# Nanobody mutations against the RNA-binding protein YhbY

The starting design is a 115-residue nanobody (VHH) that lies against a largely helical face of YhbY, a ribosome assembly RNA-binding protein from Legionellales. Every structure here is predicted, and every binding outcome is inferred from those structures rather than measured.

Target sequence: MNKEQLLQLKKNAHHLKPVILIGQKGLSDAVMNETDVALNAHECIKVKVSGCERDERPMIINTLCESLNATLIDTIGHIAVIYRKNDKKSR

Starting design: QVQLQESGGGLVQPGGSLRLSCAASGSTSSIQNTGWYRQPPGKQREWVATISRSGRTLYADSVKGRFAISRDNAKNTVYLQMNDLKPEDTAVYYCNANVGYETSWGQGTQVTVSS

Residues are numbered sequentially along each chain, not by an antibody scheme. In the binder's framework, Tyr37, Arg45 and Trp105 gather around target Glu66, Trp47 rests on target Leu27, Met32 and Thr63, and Asp61 meets target Asp29. CDR1 and CDR2 cover target Met59, with CDR2 also making polar contacts to Asp55, Glu56 and Thr63. CDR3 reaches target Pro58, Ile61, Asn62 and Leu72. Each mutant is built on and compared with the parent sequence, meaning the best design up to that point.

1. The N98E/Y101I mutant's predicted grip on the target is about as tight as before. Binder Asn98 rests against target Asn62, whereas Glu98 brings a negative charge close to target Glu66. Binder Ile101 gives up the tyrosine's packing on target Pro58, Ile61 and Leu72. The pose shifts, however, and new contacts from binder Leu58 to target Ile60 and binder Asp61 to target Ser28 may offset the losses. The starting design remains the parent sequence.

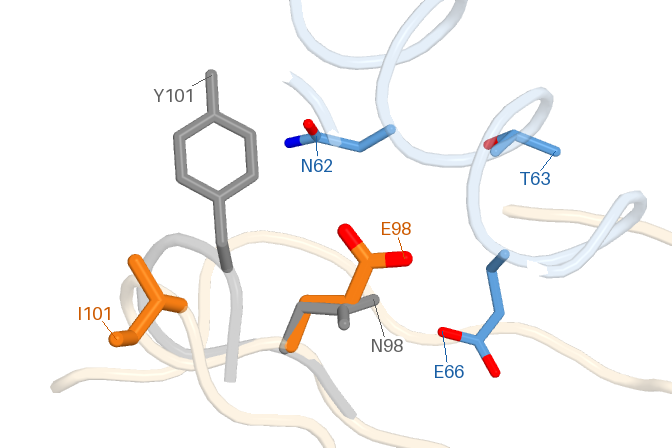
Y101I and N98E near target Asn62, Thr63 and Glu66, with the old binder laid onto the new pose, old side chains in gray, new ones in orange and target residues in blue. Throughout, dashed lines are the polar contacts of just the one model drawn; some don't hold up in repeat predictions, and the text doesn't count them.

2. As for T50I, S52T and L58Y, the binder ends up with better predicted binding. Binder Leu58 touches only target Met59, while Tyr58 spreads onto Gly26, Leu27 and Glu56 as well and hydrogen-bonds to that glutamate. Binder Ile50 trades a hydrogen bond to target Thr63 for packing, and Thr52 sits on target Glu56 instead of Met59. Binder Tyr37 now bonds to target Thr63, and binder Asn33 to the backbone of target Asp55. A ring with a polar tip plausibly suits this partly greasy, partly acidic patch, though no mutation is tested alone. All three are carried forward.

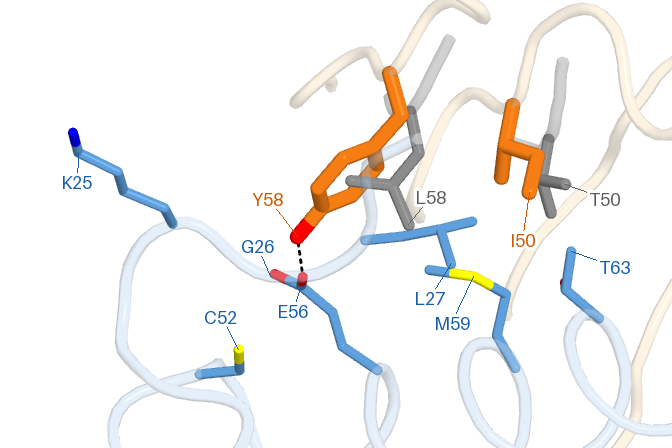
L58Y and T50I among target Gly26, Leu27, Glu56, Met59 and Thr63.

3. Under R53S and Y101H, the computed affinity moves sharply downward. In the parent sequence, Arg53 forms a salt bridge with target Asp55, and Tyr101 covers target Pro58, Ile61, Leu72 and Thr75. Neither replacement keeps a lasting contact. Serine is short and uncharged, and histidine is probably too polar for that mostly hydrophobic patch, so either could contribute. Both are discarded.

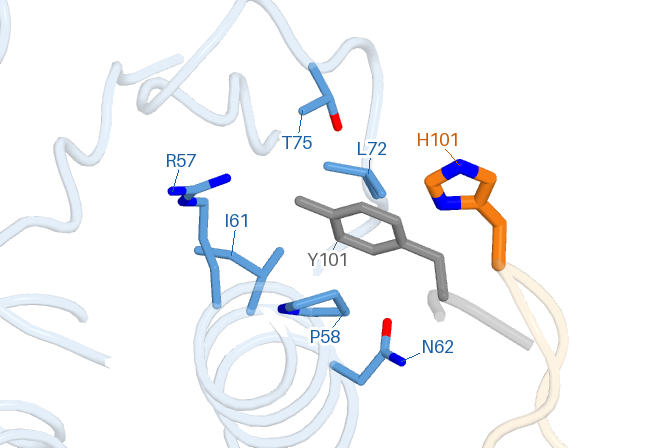
Y101H beside target Pro58, Ile61, Asn62, Leu72 and Thr75.

4. Judged against the parent sequence, Q32E with N98G confers improved binding in the model. Binder Glu32 still leans on target Asp55, now with like charges close together, and Gly98 loses the asparagine's hydrogen bond to target Asn62. That target residue instead meets binder Thr103 and bonds to the backbone of binder Gly100 rather than Tyr101. Glycine may let CDR3 settle more comfortably, but the contacts do not clearly explain the gain. Both mutations join the parent sequence.

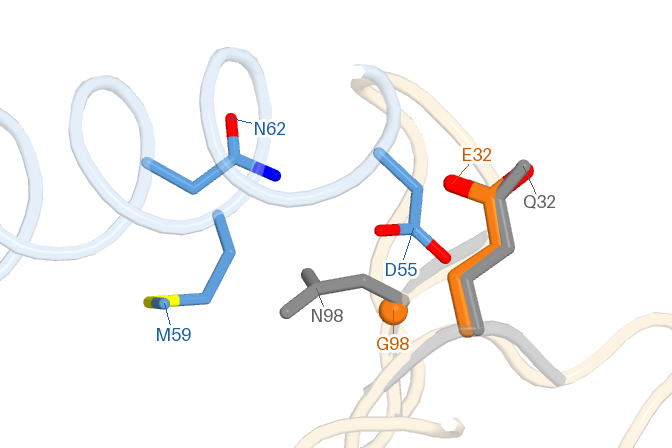
Q32E and N98G with target Asp55, Met59 and Asn62.

5. With T52V, S54R and Y101V present, the binder's hold is expected to loosen greatly. Binder Val52 adds packing on target Met59, and Arg54 replaces a hydrogen bond to target Glu53 with salt bridges to Glu53 and Asp55. Binder Val101, however, reaches only Leu72 of the target patch that tyrosine covers. That loss may outweigh the new charge pairs. The parent sequence stays.

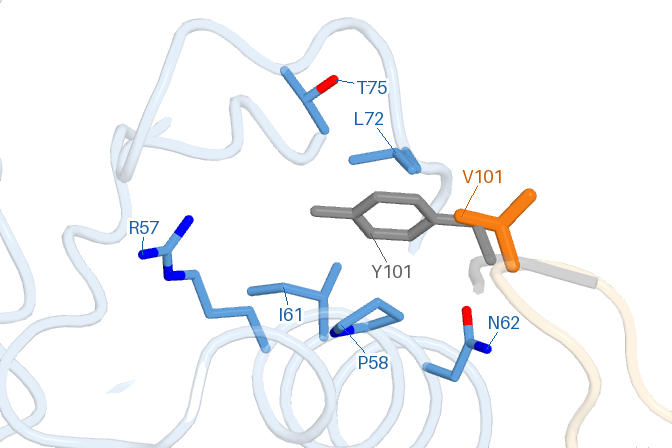
Y101V with target Pro58, Ile61, Asn62, Leu72 and Thr75.

6. The G100D/Y101L mutant's modelled grip is far looser than before. Binder Asp100 preserves the backbone hydrogen bond to target Asn62. Binder Leu101 keeps target Pro58 and Leu72 but misses Ile61 and Thr75, which suggests that in this pose a hydrophobic side chain also needs breadth. The added charge could cost something too, and neither mutation is kept.

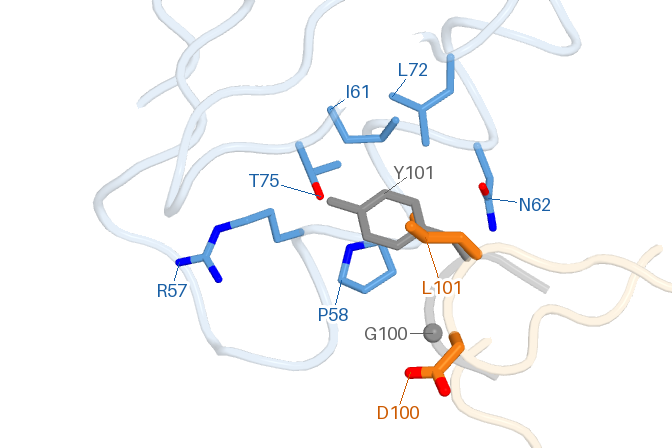
Y101L and G100D near target Pro58, Ile61, Asn62, Leu72 and Thr75.

7. As for R56Y and T103S, the design is predicted to end up binding worse. Binder Arg56 pairs with target Glu56 and hydrogen-bonds to the backbone of target Gln24 and Lys25, work well suited to a long, positive side chain with several donors. Tyrosine merely grazes Glu56. Binder Ser103 also loses the threonine's packing on target Asn62. The mutant is set aside.

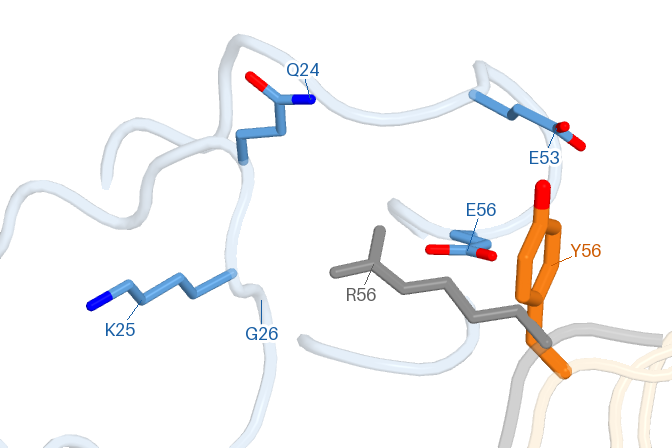
R56Y facing target Gln24, Lys25 and Glu56.

8. Under R53L, Y58H and T103Y, predicted affinity falls. Binder His58 retains the hydrogen bond to target Glu56 but none of the tyrosine's packing, a likely source of the decline. Binder Leu53 gains a backbone hydrogen bond to target Asp55, and Tyr103 stays on target Asn62, although binder Gly100 loses its bond there. The parent sequence is unchanged.

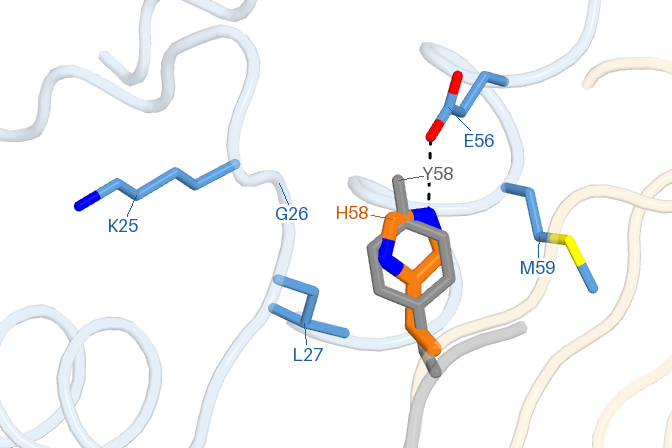
Y58H beside target Gly26, Leu27, Glu56 and Met59.

9. Compared with the parent sequence, I50L, S54N and Y101V confer greatly diminished predicted binding. The binder cannot be placed on the target with confidence, so there are no new contacts to interpret. The replaced residues serve separate sites: Ile50 at target Met59 and Thr63, Ser54 at target Glu53, and Tyr101 around target Ile61. Y101V also appears in mutant 5, making it a suspect without proving the case. Nothing is carried forward.

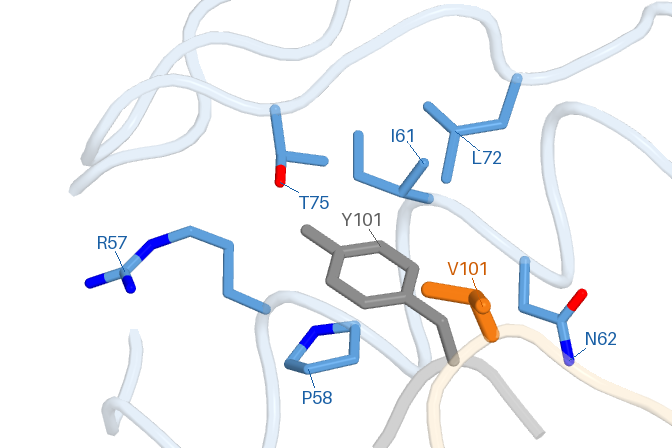
Y101V shown with target Pro58, Ile61, Leu72 and Thr75.

10. Provided N33Y, R56D and Y58K are present, the computed hold loosens. Binder Tyr33 stays on target Met59 and adds a hydrogen bond to Asn62. Binder Asp56 loses all of the arginine's contacts, perhaps repelled by target Glu56, and Lys58 only brushes target Lys25, Leu27 and Glu56, leaving the ring's packing unreplaced. The parent sequence stands.

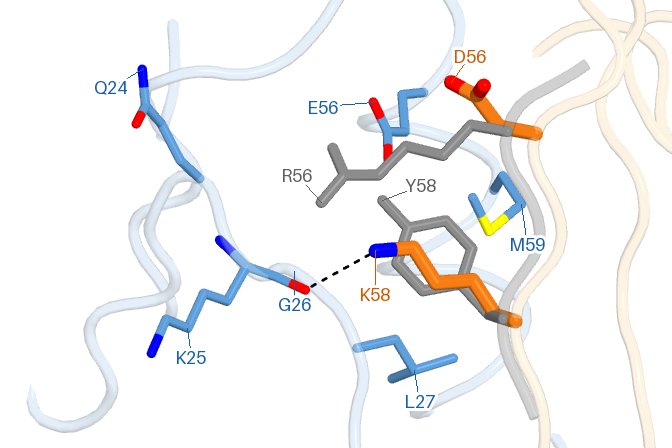
Y58K and R56D with target Gln24, Lys25, Leu27, Glu56 and Met59.

11. The T52Y/Y101F mutant's grip is predicted to be much looser. Binder Phe101 covers the same target residues as tyrosine, and Tyr52 extends from target Glu56 onto Met59 and Ile60, so lost packing does not explain the drop. Nearby, binder Ser54 switches from target Glu53 to Glu56, and binder Arg56 releases the backbone of target Lys25. Crowding in CDR2 or the missing hydroxyl at position 101 could be responsible. Both mutations are dropped.

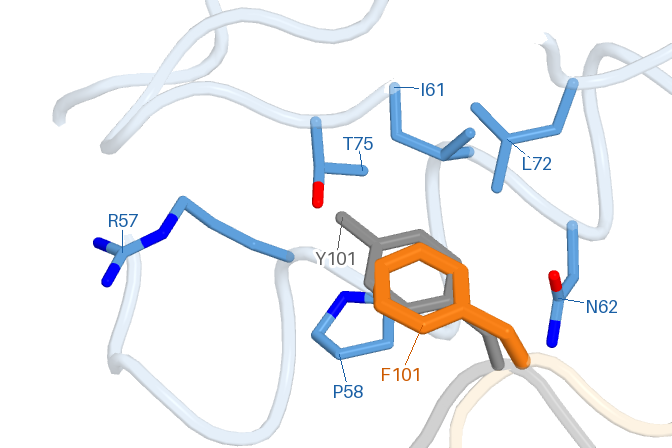
Y101F next to target Pro58, Ile61, Leu72 and Thr75.

12. As for E32H and G100I, the modelled binder ends up binding worse. Binder His32 loses touch with target Asp55, removing a like-charge pairing but also the packing there. Binder Ile100 keeps the backbone bond to target Asn62, and Thr103 gains a hydrogen bond to target Glu66. The cost may lie in the lost packing or in restricting a flexible glycine position. The parent sequence is retained.

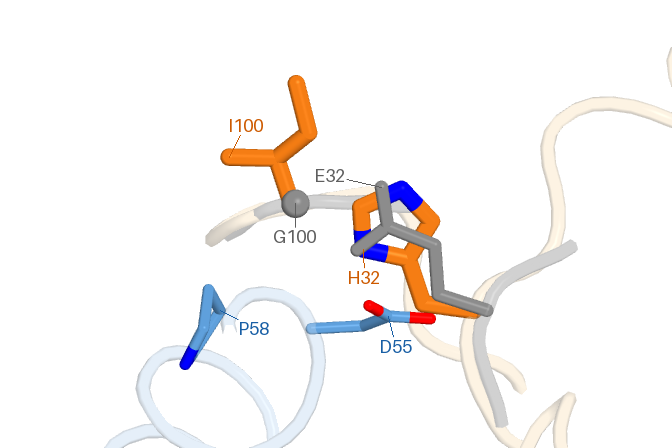
G100I and E32H near target Asp55 and Pro58.

13. Under R56Y and G100K, the expected affinity moves downward. Binder Tyr56 again only skims target Glu56, without the arginine's salt bridge or backbone bonds. Its neighbours suffer too, as binder Thr52 leaves target Glu56 and Ser54 leaves target Glu53. Binder Lys100 maintains the backbone bond to target Asn62, so the visible losses lie in CDR2. Neither mutation is adopted.

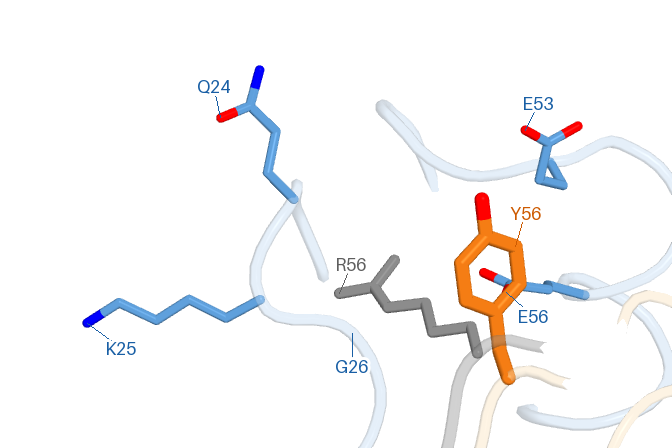
R56Y with target Gln24, Lys25, Glu53 and Glu56.

14. Judged against the parent sequence, T52A, R56Y and G100N confer diminished computed binding. Binder Ala52 still touches target Glu56, and Asn100 still bonds through its backbone to target Asn62. The polar network of binder Arg56 disappears, along with the bond from binder Ser54 to target Glu53. A similar result with different companions points toward R56Y, though it is not isolated. The parent sequence stays.

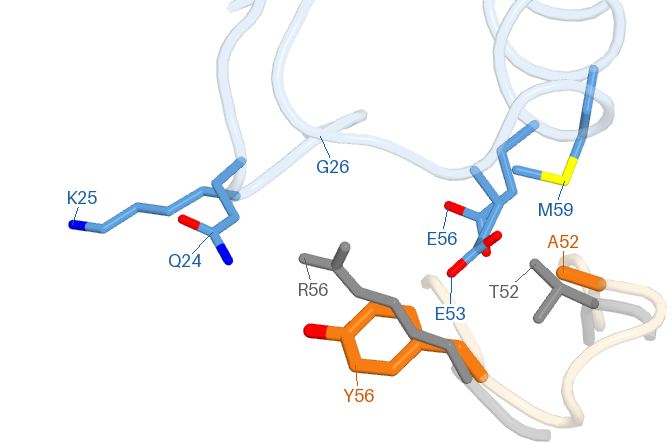
R56Y and T52A among target Gln24, Lys25, Glu53, Glu56 and Met59.

15. With S54N and E102S in place, the predicted hold stays about the same. Binder Asn54 makes only glancing contact with target Glu53 where serine makes a hydrogen bond, and binder position 102 hardly meets target Asn62 with either side chain. The serine's bond therefore seems to contribute little. With no gain, the parent sequence is kept.

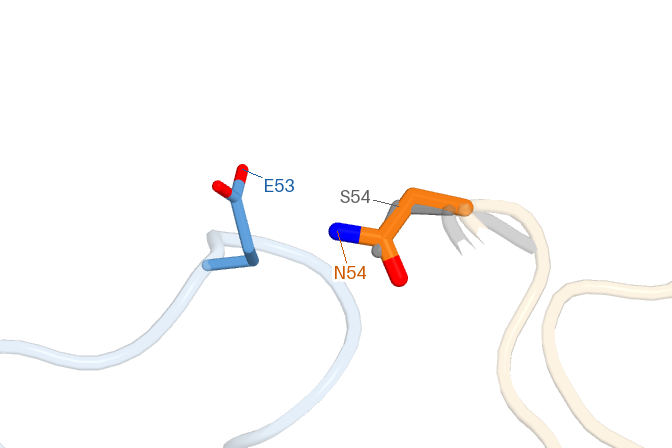
S54N beside target Glu53.

16. The N33I/I50R mutant's computed grip is far looser than before, and no reliable pose emerges. In the parent sequence, Asn33 and Ile50 both lie on target Met59, with Ile50 also on target Thr63. A long, charged arginine probably fits poorly in this largely nonpolar spot, but its effect cannot be separated from that of N33I. Both are discarded.

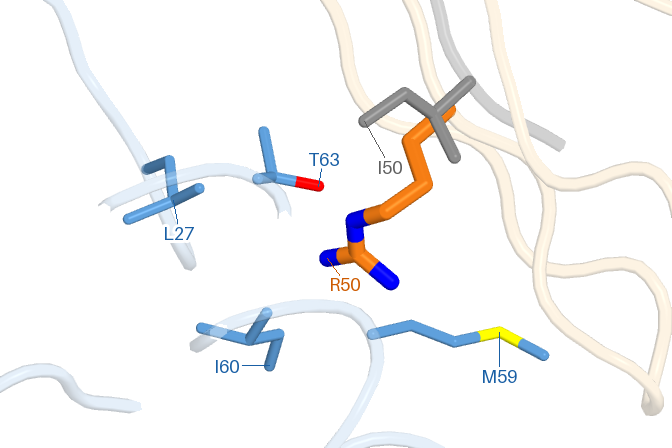
I50R with target Leu27, Met59, Ile60 and Thr63.

17. As for Y58W, Y101F and E102N, the binder ends up with worse predicted binding. Binder Trp58 keeps the tyrosine's packing and adds target Ile60, but hydrogen-bonds to the backbone of target Lys25 instead of to Glu56, while binder Arg56 loses its own bond to Lys25. Binder Phe101 retains its patch and takes over from Gly100 the backbone bond to target Asn62, which binder Asn102 scarcely reaches. The rearranged hydrogen bonds or the missing tyrosine hydroxyls may be the cost. The parent sequence is unchanged.

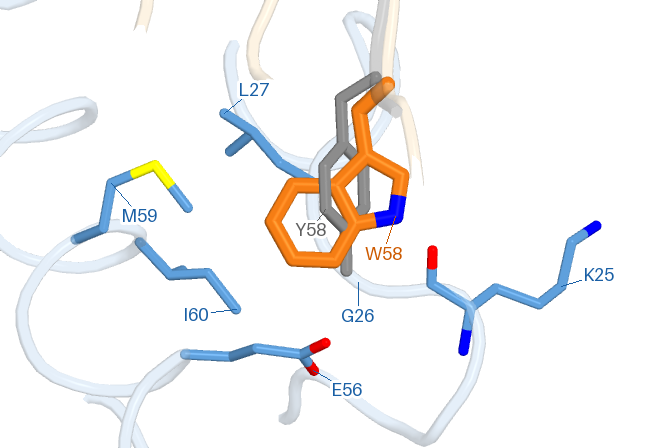
Y58W among target Lys25, Gly26, Leu27, Glu56, Met59 and Ile60.

The best design overall is mutant 4, which carries Q32E, T50I, S52T, L58Y and N98G. It is predicted to bind far better than the starting design, and its interface is modelled with confidence.

Final design: QVQLQESGGGLVQPGGSLRLSCAASGSTSSIENTGWYRQPPGKQREWVAIITRSGRTYYADSVKGRFAISRDNAKNTVYLQMNDLKPEDTAVYYCNAGVGYETSWGQGTQVTVSS

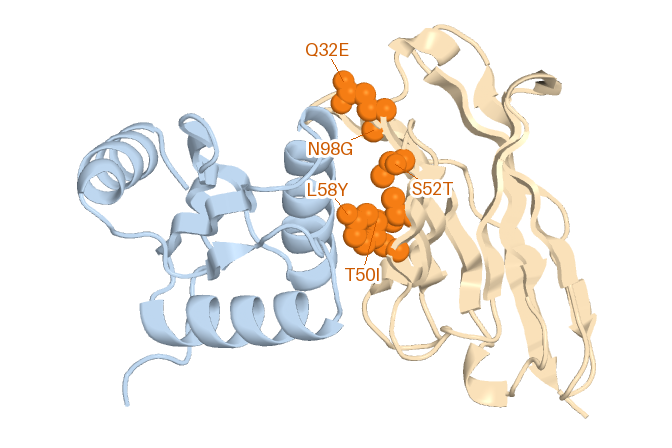
The whole final complex, with the target in pale blue, the binder in pale orange and the side chains that differ from the start as orange spheres.

Because the mutations come in groups, the preferences at single positions are inferences. The predictions favor a tyrosine at binder position 58, packed across target Gly26, Leu27 and Met59 and bonded to Glu56, and another at 101, spanning target Pro58, Ile61, Leu72 and Thr75. They also favor arginine at binder position 56, linking target Glu56 to the backbone of Gln24 and Lys25, and isoleucine at 50, over target Met59 and Thr63. Supporting these in the binder are a compact Thr52, Glu32 against target Asp55, and glycines at 98 and 100 in the loop that meets target Asn62. The framework contacts of binder Tyr37, Arg45, Trp47, Asp61 and Trp105 persist but are untested by mutation, while positions 54 and 102 tolerate modest polar swaps.

The predictions disfavor mutants that remove binder Arg56, replace Tyr58, put a charge at 50, or add bulk at 52 or 100. Every replacement of Tyr101, even phenylalanine, accompanies weaker predicted binding, except for isoleucine in the starting design, where the pose shifts. Extra salt bridges or broader packing do not by themselves improve the predictions, which favor keeping aromatic coverage of both target patches together with the polar network around target Glu56.